Substitutions in a minibinder against ribonuclease P protein

The target was the protein component of ribonuclease P from Spirochaetaceae, part of the enzyme that trims precursor tRNA.

Target sequence: MKENLTKNERLGKKSDLNRIFANGNTSKCYGAKILFLKSSLTYSRFAITIVRKFGNAVERNYTKRIFREFFRKQKFSIKESYDIVFVVYPGDFSYQNRLEQFNLLIKRANLVKSH

Starting binder, 84 residues: GAEAEKAEKLEIAQALYGRFQEIEELIDDEEEDEEYLDAMVLLLDLFELIQEMNEDTTEEEYEEIDELIEETAELLDEMEEENQ

A model of the two together, with the target as the first chain:
Amino acid sequence: MKENLTKNERLGKKSDLNRIFANGNTSKCYGAKILFLKSSLTYSRFAITIVRKFGNAVERNYTKRIFREFFRKQKFSIKESYDIVFVVYPGDFSYQNRLEQFNLLIKRANLVKSH
Amino acid sequence: GAEAEKAEKLEIAQALYGRFQEIEELIDDEEEDEEYLDAMVLLLDLFELIQEMNEDTTEEEYEEIDELIEETAELLDEMEEENQ
């Protein structure tokens, strides 16, 4: 079932995902990667995935939940009109480590609003 | 050589991408499919690793590429079965 992002902020249609796969920009850090692409919408959308072979179902669900929460809490500080995918890799990462990964990638992608 | 190895891996990855594209045609655009995003990302990672192959590519890196190929193929097998 759906997590607590609004339907508008969820990035899920295959045509939209295909566009990002074909044309998106990437940046990475130790433990995570961001894919992002300018869109024609007035707001940004977010998706998260985890490399399937790493972690168990509980760990994967927890990790998806905290990254969605990071986005939800920071969405007004993030530039509008972007489609954003976070790819998360396994490792012995704390909650704080994951927050640092999120923030670093948003910054490296130049997705922080100027003001 | 490294060039021949890279070309071989690229051919395999391109075949996997072709299977992914065929599955895309079968998936209902209205339904979000967790496996679709997972497969797309696995392919992205695979192509990136292959593009980075050179004369200095380590045995561990070759193993990572082969493991990613296998993982991608297994996911595509499951997706193909689900959409028949």
């Amino acid at each position: 079932m759906k997590e607590n992002l609004t339907k508008n902020e969820r990035l899920g249609k295959k045509s939209d995902l295909n566009r990002i796969f074909a044309n998106g920009n990437t940046s990475k850090c130790y433990g995570a990667k961001i894919l992002f692409l300018k869109s024609s919408l007035t707001y940004s959308r977010f998706a998260i995935t985890i490399v399937r072979k790493f972690g168990n179902a509980v760990e994967r669900n927890y990790t998806k939940r905290i990254f969605r929460e990071f986005f939800r809490k920071q969405k007004f500080s993030i530039k509008e009109s972007y489609d954003i995918v976070f790819v998360v890799y396994p490792g012995d990462f704390s909650y704080q480590n994951r927050l640092e990964q999120f923030n670093l990638l948003i910054k490296r992608a130049n997705l922080v609003k100027s003001h | 050589g490294a060039e021949a190895e890279k070309a071989e891996k690229l051919e395999i990855a391109q075949a996997l991408y072709g299977r992914f594209q065929e599955i895309e045609e079968l998936i209902d655009d209205e339904e979000e499919d967790e496996e679709y995003l997972d497969a797309m990302v696995l392919l992205l990672d695979l192509f990136e690793l292959i593009q980075e192959m050179n004369e200095d590519t380590t045995e561990e890196e070759y193993e990572e590429i082969d493991e990613l190929i296998e993982e991608t193929a297994e996911l595509l097998d499951e997706m193909e079965e689900e959409n028949q």

The target's site combined hydrophobic residues (L17, F21, L35, V87) with basic ones (K14, K33, R52, K53), and faced mainly the binder's second helix. All structures and binding effects here were computed and would need experimental confirmation. Each trial modified the best design so far, called the template.

Trial 1. D to S at position 38 and L to F at 75. D38 had hydrogen-bonded to target T49, and L75 had rested against target R52. The pair was expected to leave the complex about as strong. S38 kept the bond, probably through its hydroxyl, while F75 found no steady partner. Neither was kept.

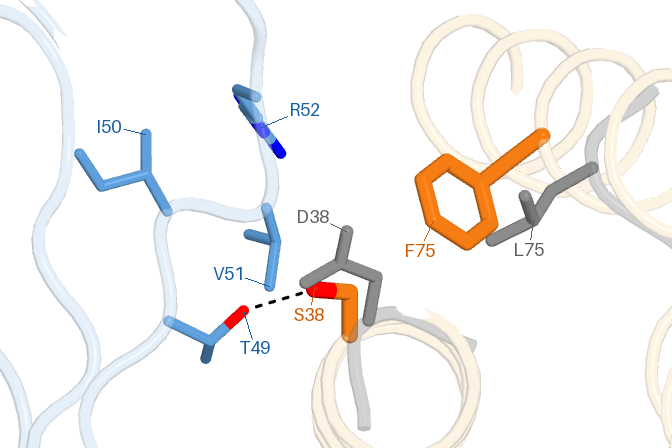
Substitutions at 38 and 75 near target T49, I50, V51 and R52, with old side chains gray, new ones orange and target residues blue. These views use one predicted model apiece and draw its polar contacts as dashes; the text follows the consensus of the predictions, so the two can differ.

Trial 2. V to E at position 41 and E to K at 71. V41 had touched target T49 and V87, and E71 target K53. Predicted binding weakened greatly, and both were dropped. The binder could not be placed reliably; burying a carboxylate or bringing lysine near lysine could each have been responsible.

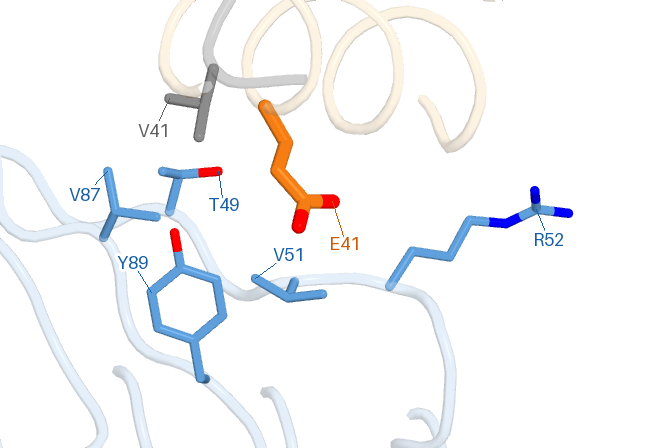
V to E at 41, near target T49, V51, R52, V87 and Y89.

Trial 3. E to M at position 32 and M to K at 40. E32 had lain against target G12, and M40 against target L17 and F21. Carrying these, the design was probably a weaker binder than the template, which stood. Its docking was uncertain. A charge on that hydrophobic patch was a plausible cause, though not isolated.

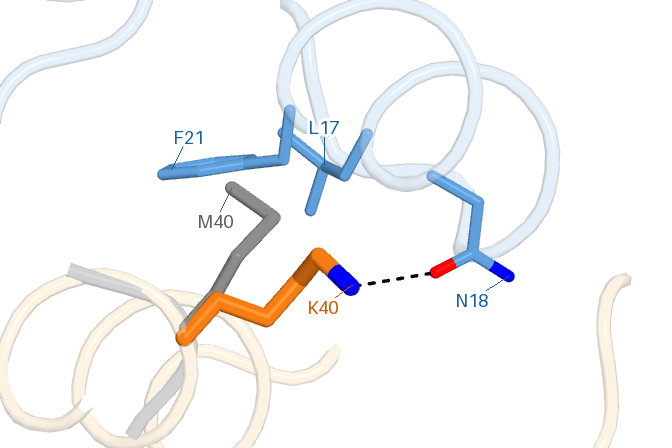
M to K at 40, near target L17, N18 and F21.

Trial 4. E to D at position 34 and D to V at 45. E34 had formed a salt bridge with target K64; D45 had bridged to target K33 and hydrogen-bonded to target Y89. Little change in the complex was expected, and the template stayed. D34 lost its partner and V45 touched target V51 and Y89. New hydrophobic contact and rearranged bridges to target R52 may have offset the losses.

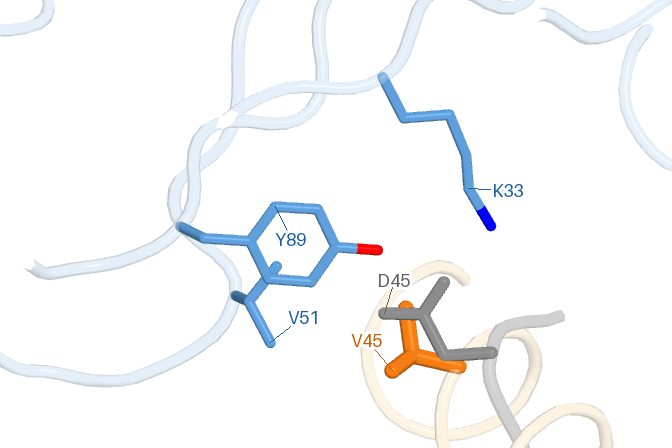
D to V at 45, near target K33, V51 and Y89.

Trial 5. D to T at position 29 and L to P at 43. D29 had touched target K14, and L43 had only grazed target F21. The pair weakened modelled binding and was discarded. No dependable arrangement emerged, possibly because proline disrupted the second helix.

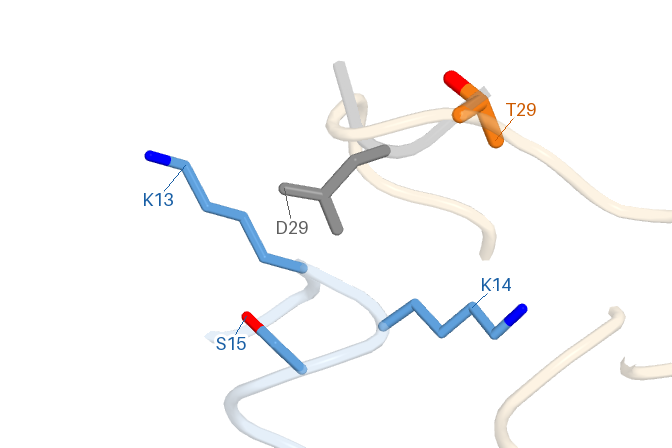
D to T at 29, near target K13, K14 and S15.

Trial 6. D to M at position 38, which had hydrogen-bonded to target T49. With this substitution the design was predicted to bind more strongly, and became the template. M38 lay against target R52. Its long nonpolar side chain may have suited arginine's aliphatic stem better than a short polar group suited T49.

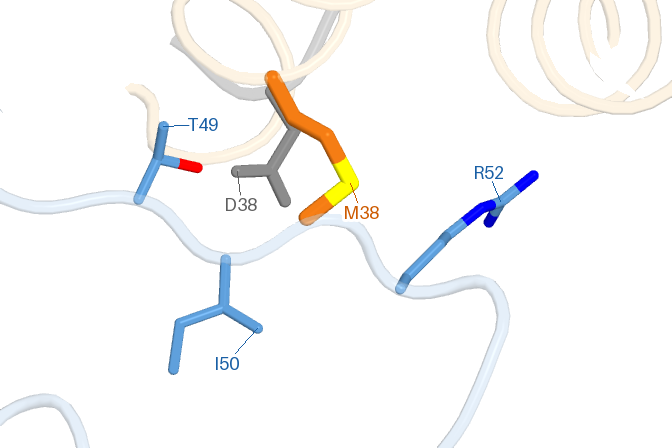
D to M at 38, near target T49, I50 and R52.

Trial 7. E to V at position 32 and V to A at 41. E32 had touched target G12 and bridged to target R10; V41 had touched target T49 and V87. The pair was expected to strengthen the complex and was carried forward. V32 touched target K14, and A41 target F21 and V87. Backbone hydrogen bonds now joined binder V32 to target G12 and binder E30 to target K14. A better-seated loop or helix could explain the gain.

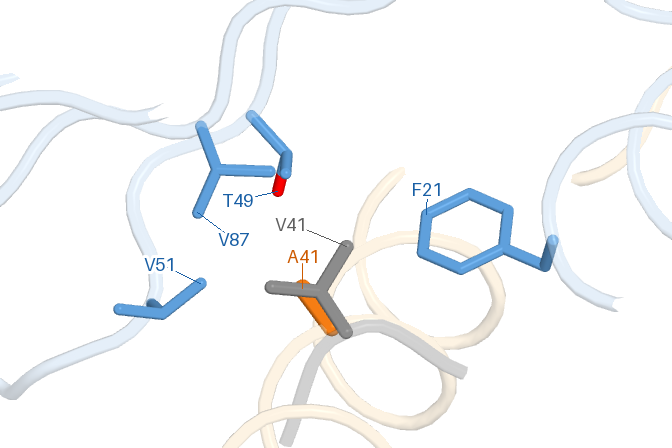
V to A at 41, near target F21, T49, V51 and V87.

Trial 8. A to L at position 41, which had touched target F21 and V87. This sharply weakened predicted binding and was rejected. L41 retained only V87, and binder D45 stopped leaning on target Y89. Leucine's branched shape may have unseated the helix.

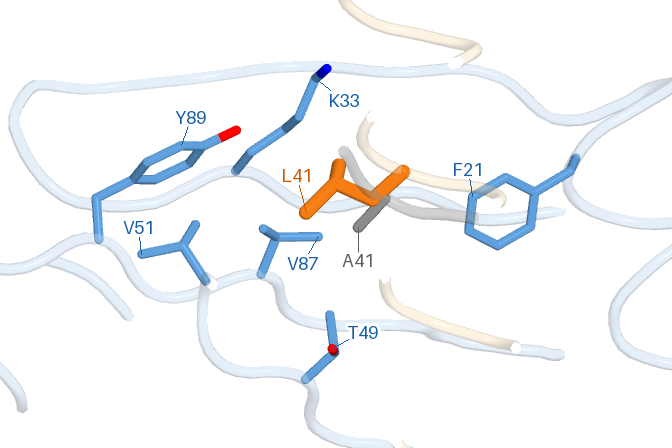
A to L at 41, near target F21, K33, T49, V51, V87 and Y89.

Trial 9. E to W at position 30, whose backbone had bonded to that of target K14. Carrying tryptophan, the design was probably a far weaker binder, so E30 stayed. W30 only brushed target K13 and K14, and binder I27, D29 and E31 lost contacts, suggesting a displaced loop.

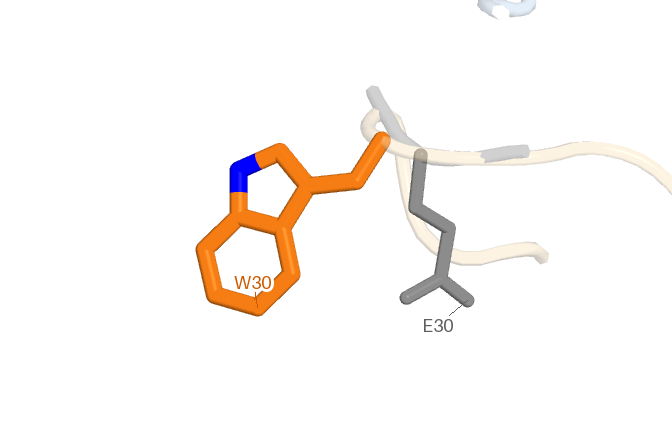
E to W at 30, with no target residue close enough to draw.

Trial 10. L to H at position 44 and E to K at 78. L44 had touched target F21 and L35; E78 had no steady partner. A stronger complex was expected, and both entered the template. H44 kept those contacts, reached target T26 and hydrogen-bonded to target K33, while K78 remained unengaged. A ring offering both packing and polarity was the likelier contributor, though it was not tested alone.

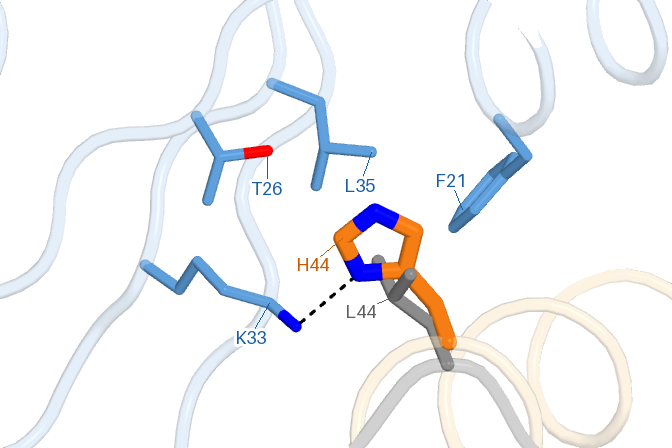
L to H at 44, near target F21, T26, K33 and L35.

Trial 11. H to D at position 44, which had engaged target F21, T26, K33 and L35. Computed binding weakened, and histidine stayed. D44 bridged to K33 and touched F21 but lost T26 and L35. Charge pairing apparently could not replace the ring's coverage.

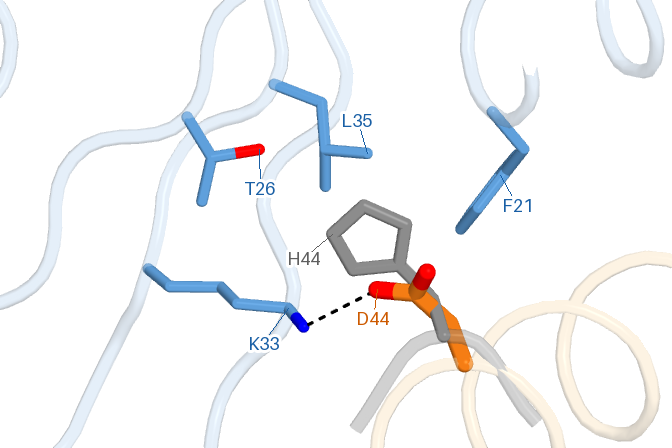
H to D at 44, near target F21, T26, K33 and L35.

Trial 12. H to L at position 44 and D to Q at 45. Both old residues had bonded to target K33, with H44 also touching target F21, T26 and L35, and D45 target Y89. The resulting design was probably a much weaker binder and was set aside. L44 touched F21 and L35, and Q45 touched Y89 without hydrogen-bonding. Releasing K33 from both positions at once was a likely cost.

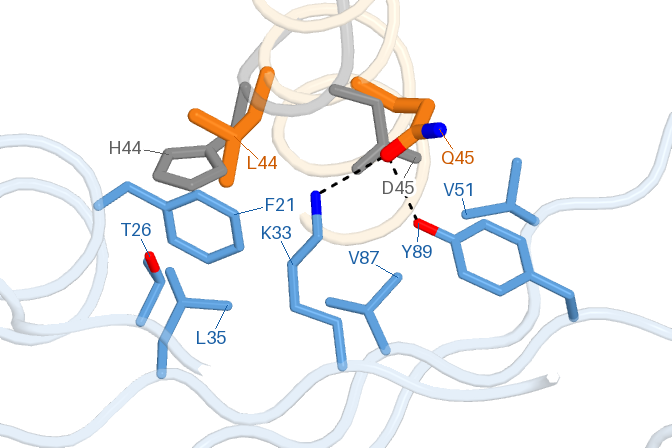
Substitutions at 44 and 45, near target F21, T26, K33, L35, V51, V87 and Y89.

Trial 13. I to V at position 27 and V to P at 32. Both had touched target K14, and V32 had shared a backbone bond with target G12. The pair was expected to weaken the complex and was dropped. V27 preserved its contacts. P32 touched target G12, K13 and K14, but the backbone bonds from binder positions 30 and 32 vanished, perhaps because proline lacks an amide hydrogen and constrains the loop.

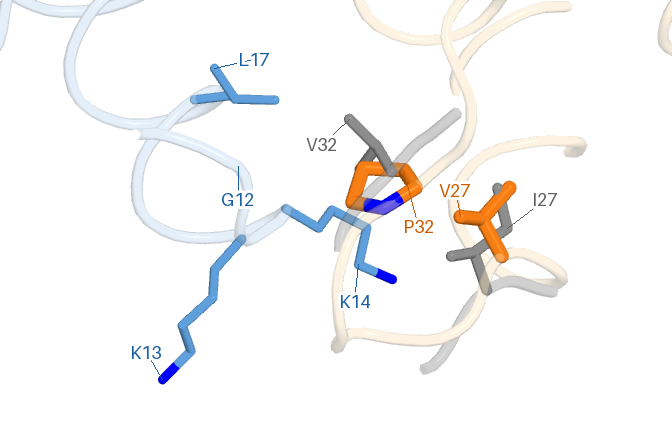
Substitutions at 27 and 32, near target G12, K13, K14 and L17.

Trial 14. L to Q at position 37 and E to L at 52. L37 had touched target L17, F21 and T49; E52 had bridged to target K28. Predicted binding fell, and neither was kept. Q37 hydrogen-bonded to T49 but lost F21, and L52 found no steady partner. Either loss could have outweighed the new bond.

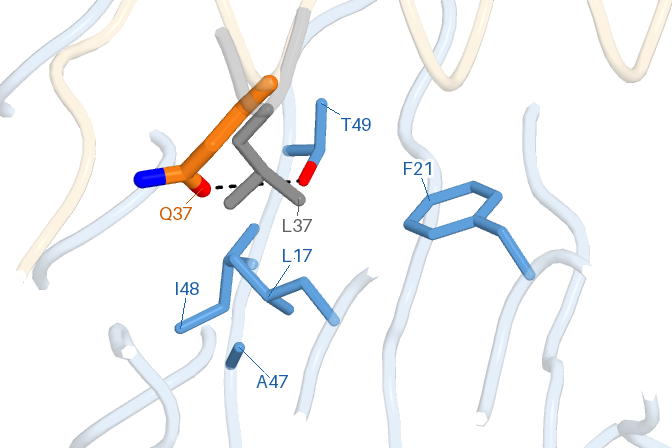
L to Q at 37, near target L17, F21, A47, I48 and T49.

Trial 15. D to T at position 45 and E to N at 71. D45 had bonded to target K33 and Y89, and E71 had touched target R52. Carrying these, the design probably bound much like the template, which stood. T45 hydrogen-bonded to K33 and touched Y89, while N71 met target K53. A neutral hydroxyl seemed an adequate replacement for the acid at 45.

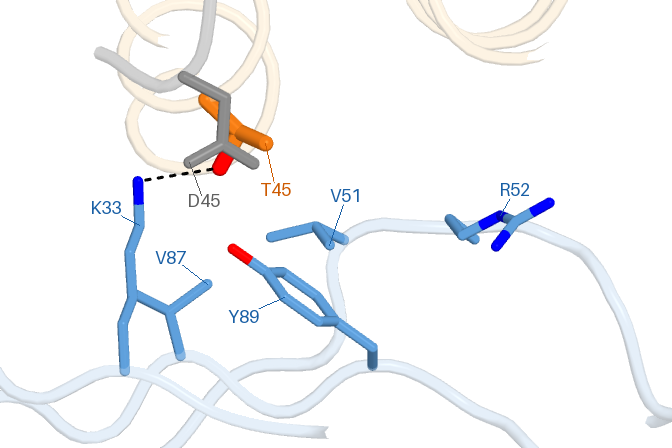
D to T at 45, near target K33, V51, R52, V87 and Y89.

Trial 16. D to S at position 29 and M to L at 40. D29 had hydrogen-bonded to target S15, and M40 had touched target L17, N18 and F21. The pair was expected to strengthen the complex and was adopted. S29 only grazed target K14, and L40 kept L17 and F21. The contacts did not explain the gain, although less flexible leucine may have suited the patch.

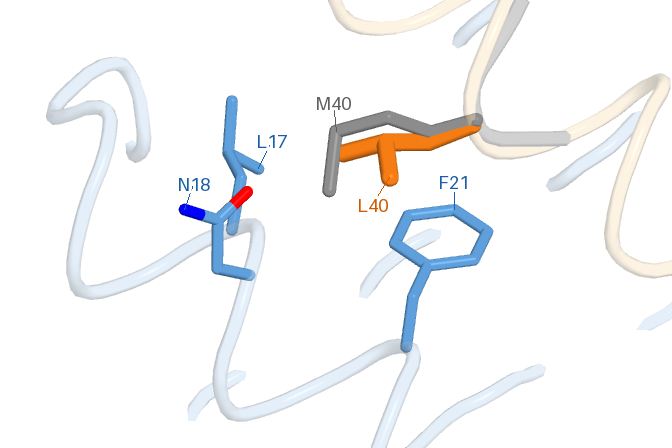
M to L at 40, near target L17, N18 and F21.

Trial 17. E to S at position 24, which had hydrogen-bonded to target K14 and N18. This had little effect on modelled binding, and E24 stayed. S24 kept the backbone-mediated bond to K14, and binder Y36 now rested against N18, suggesting the glutamate side chain was dispensable.

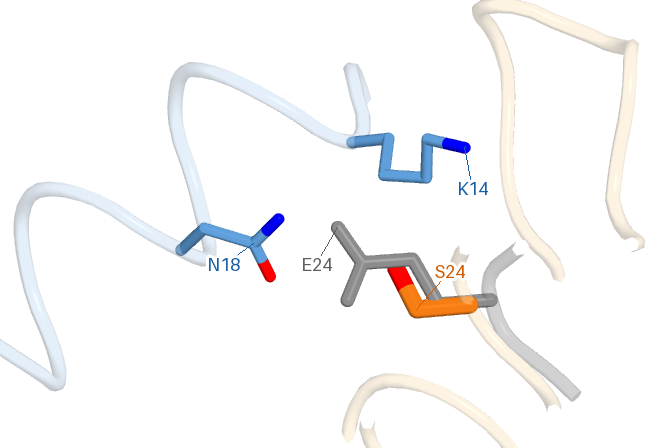
E to S at 24, near target K14 and N18.

Trial 18. A to F at position 41, which had touched target F21 and V87. With phenylalanine the design was probably about as strong a binder, so A41 stayed. F41 reached target L17, L35, T49, V85 and V87, while binder L37 and H44 lost contacts. The flat ring may have repaid what it displaced, so size alone did not explain leucine's result.

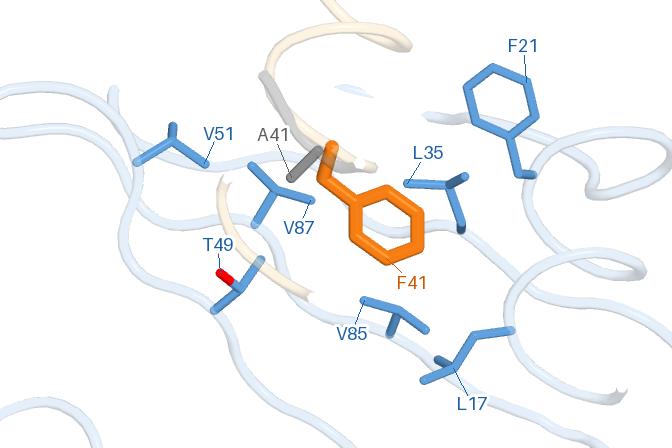
A to F at 41, near target L17, F21, L35, T49, V51, V85 and V87.

Trial 19. E to S at position 67, which by now had no steady target partner. The complex was expected to be essentially unchanged, and the template stood. S67 was likewise unengaged, consistent with a peripheral position.

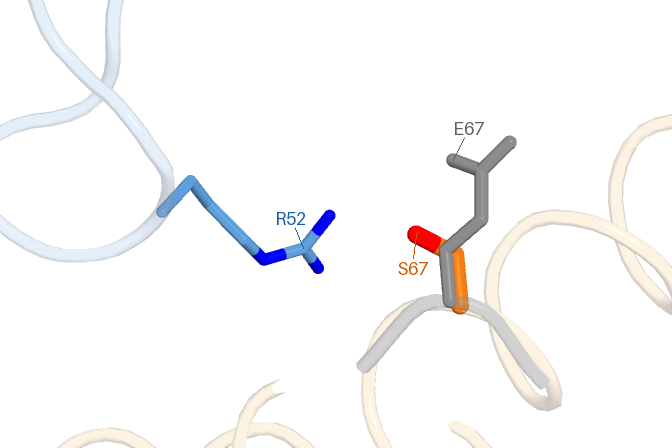
E to S at 67, near target R52.

The best design came from trial 16 and carried S29, V32, M38, L40, A41, H44 and K78. It was predicted to bind far better than the start, with a confidently modelled interface.

Final binder: GAEAEKAEKLEIAQALYGRFQEIEELIDSEEVDEEYLMALALLHDLFELIQEMNEDTTEEEYEEIDELIEETAELLDKMEEENQ

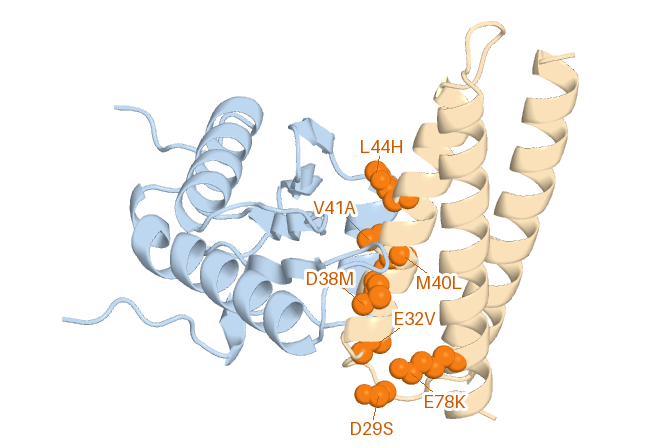
The final complex, with the target pale blue, the binder pale orange and side chains differing from the start as orange spheres.

The predictions favored a hydrophobic face on the binder's second helix, with L37 and L40 over target L17 and F21, and A41 against target F21 and V87. Phenylalanine was tolerated at 41, whereas leucine was not. Methionine was preferred to aspartate at 38, although its contact with target R52 did not persist in the final model. Position 44 favored histidine, which combined packing with a bond to target K33, supported by an acid or small polar residue at 45. The binder's loop did best with E30 and V32 pairing their backbones with target K14 and G12. Binder glutamates met the target's basic rim, though those at 24 and 67 were replaceable. The models argued against aspartate at 44, tryptophan at 30 and, from paired substitutions only, charge at 40 or 41, glutamine at 37, proline at 32 or 43, and releasing target K33 from both 44 and 45.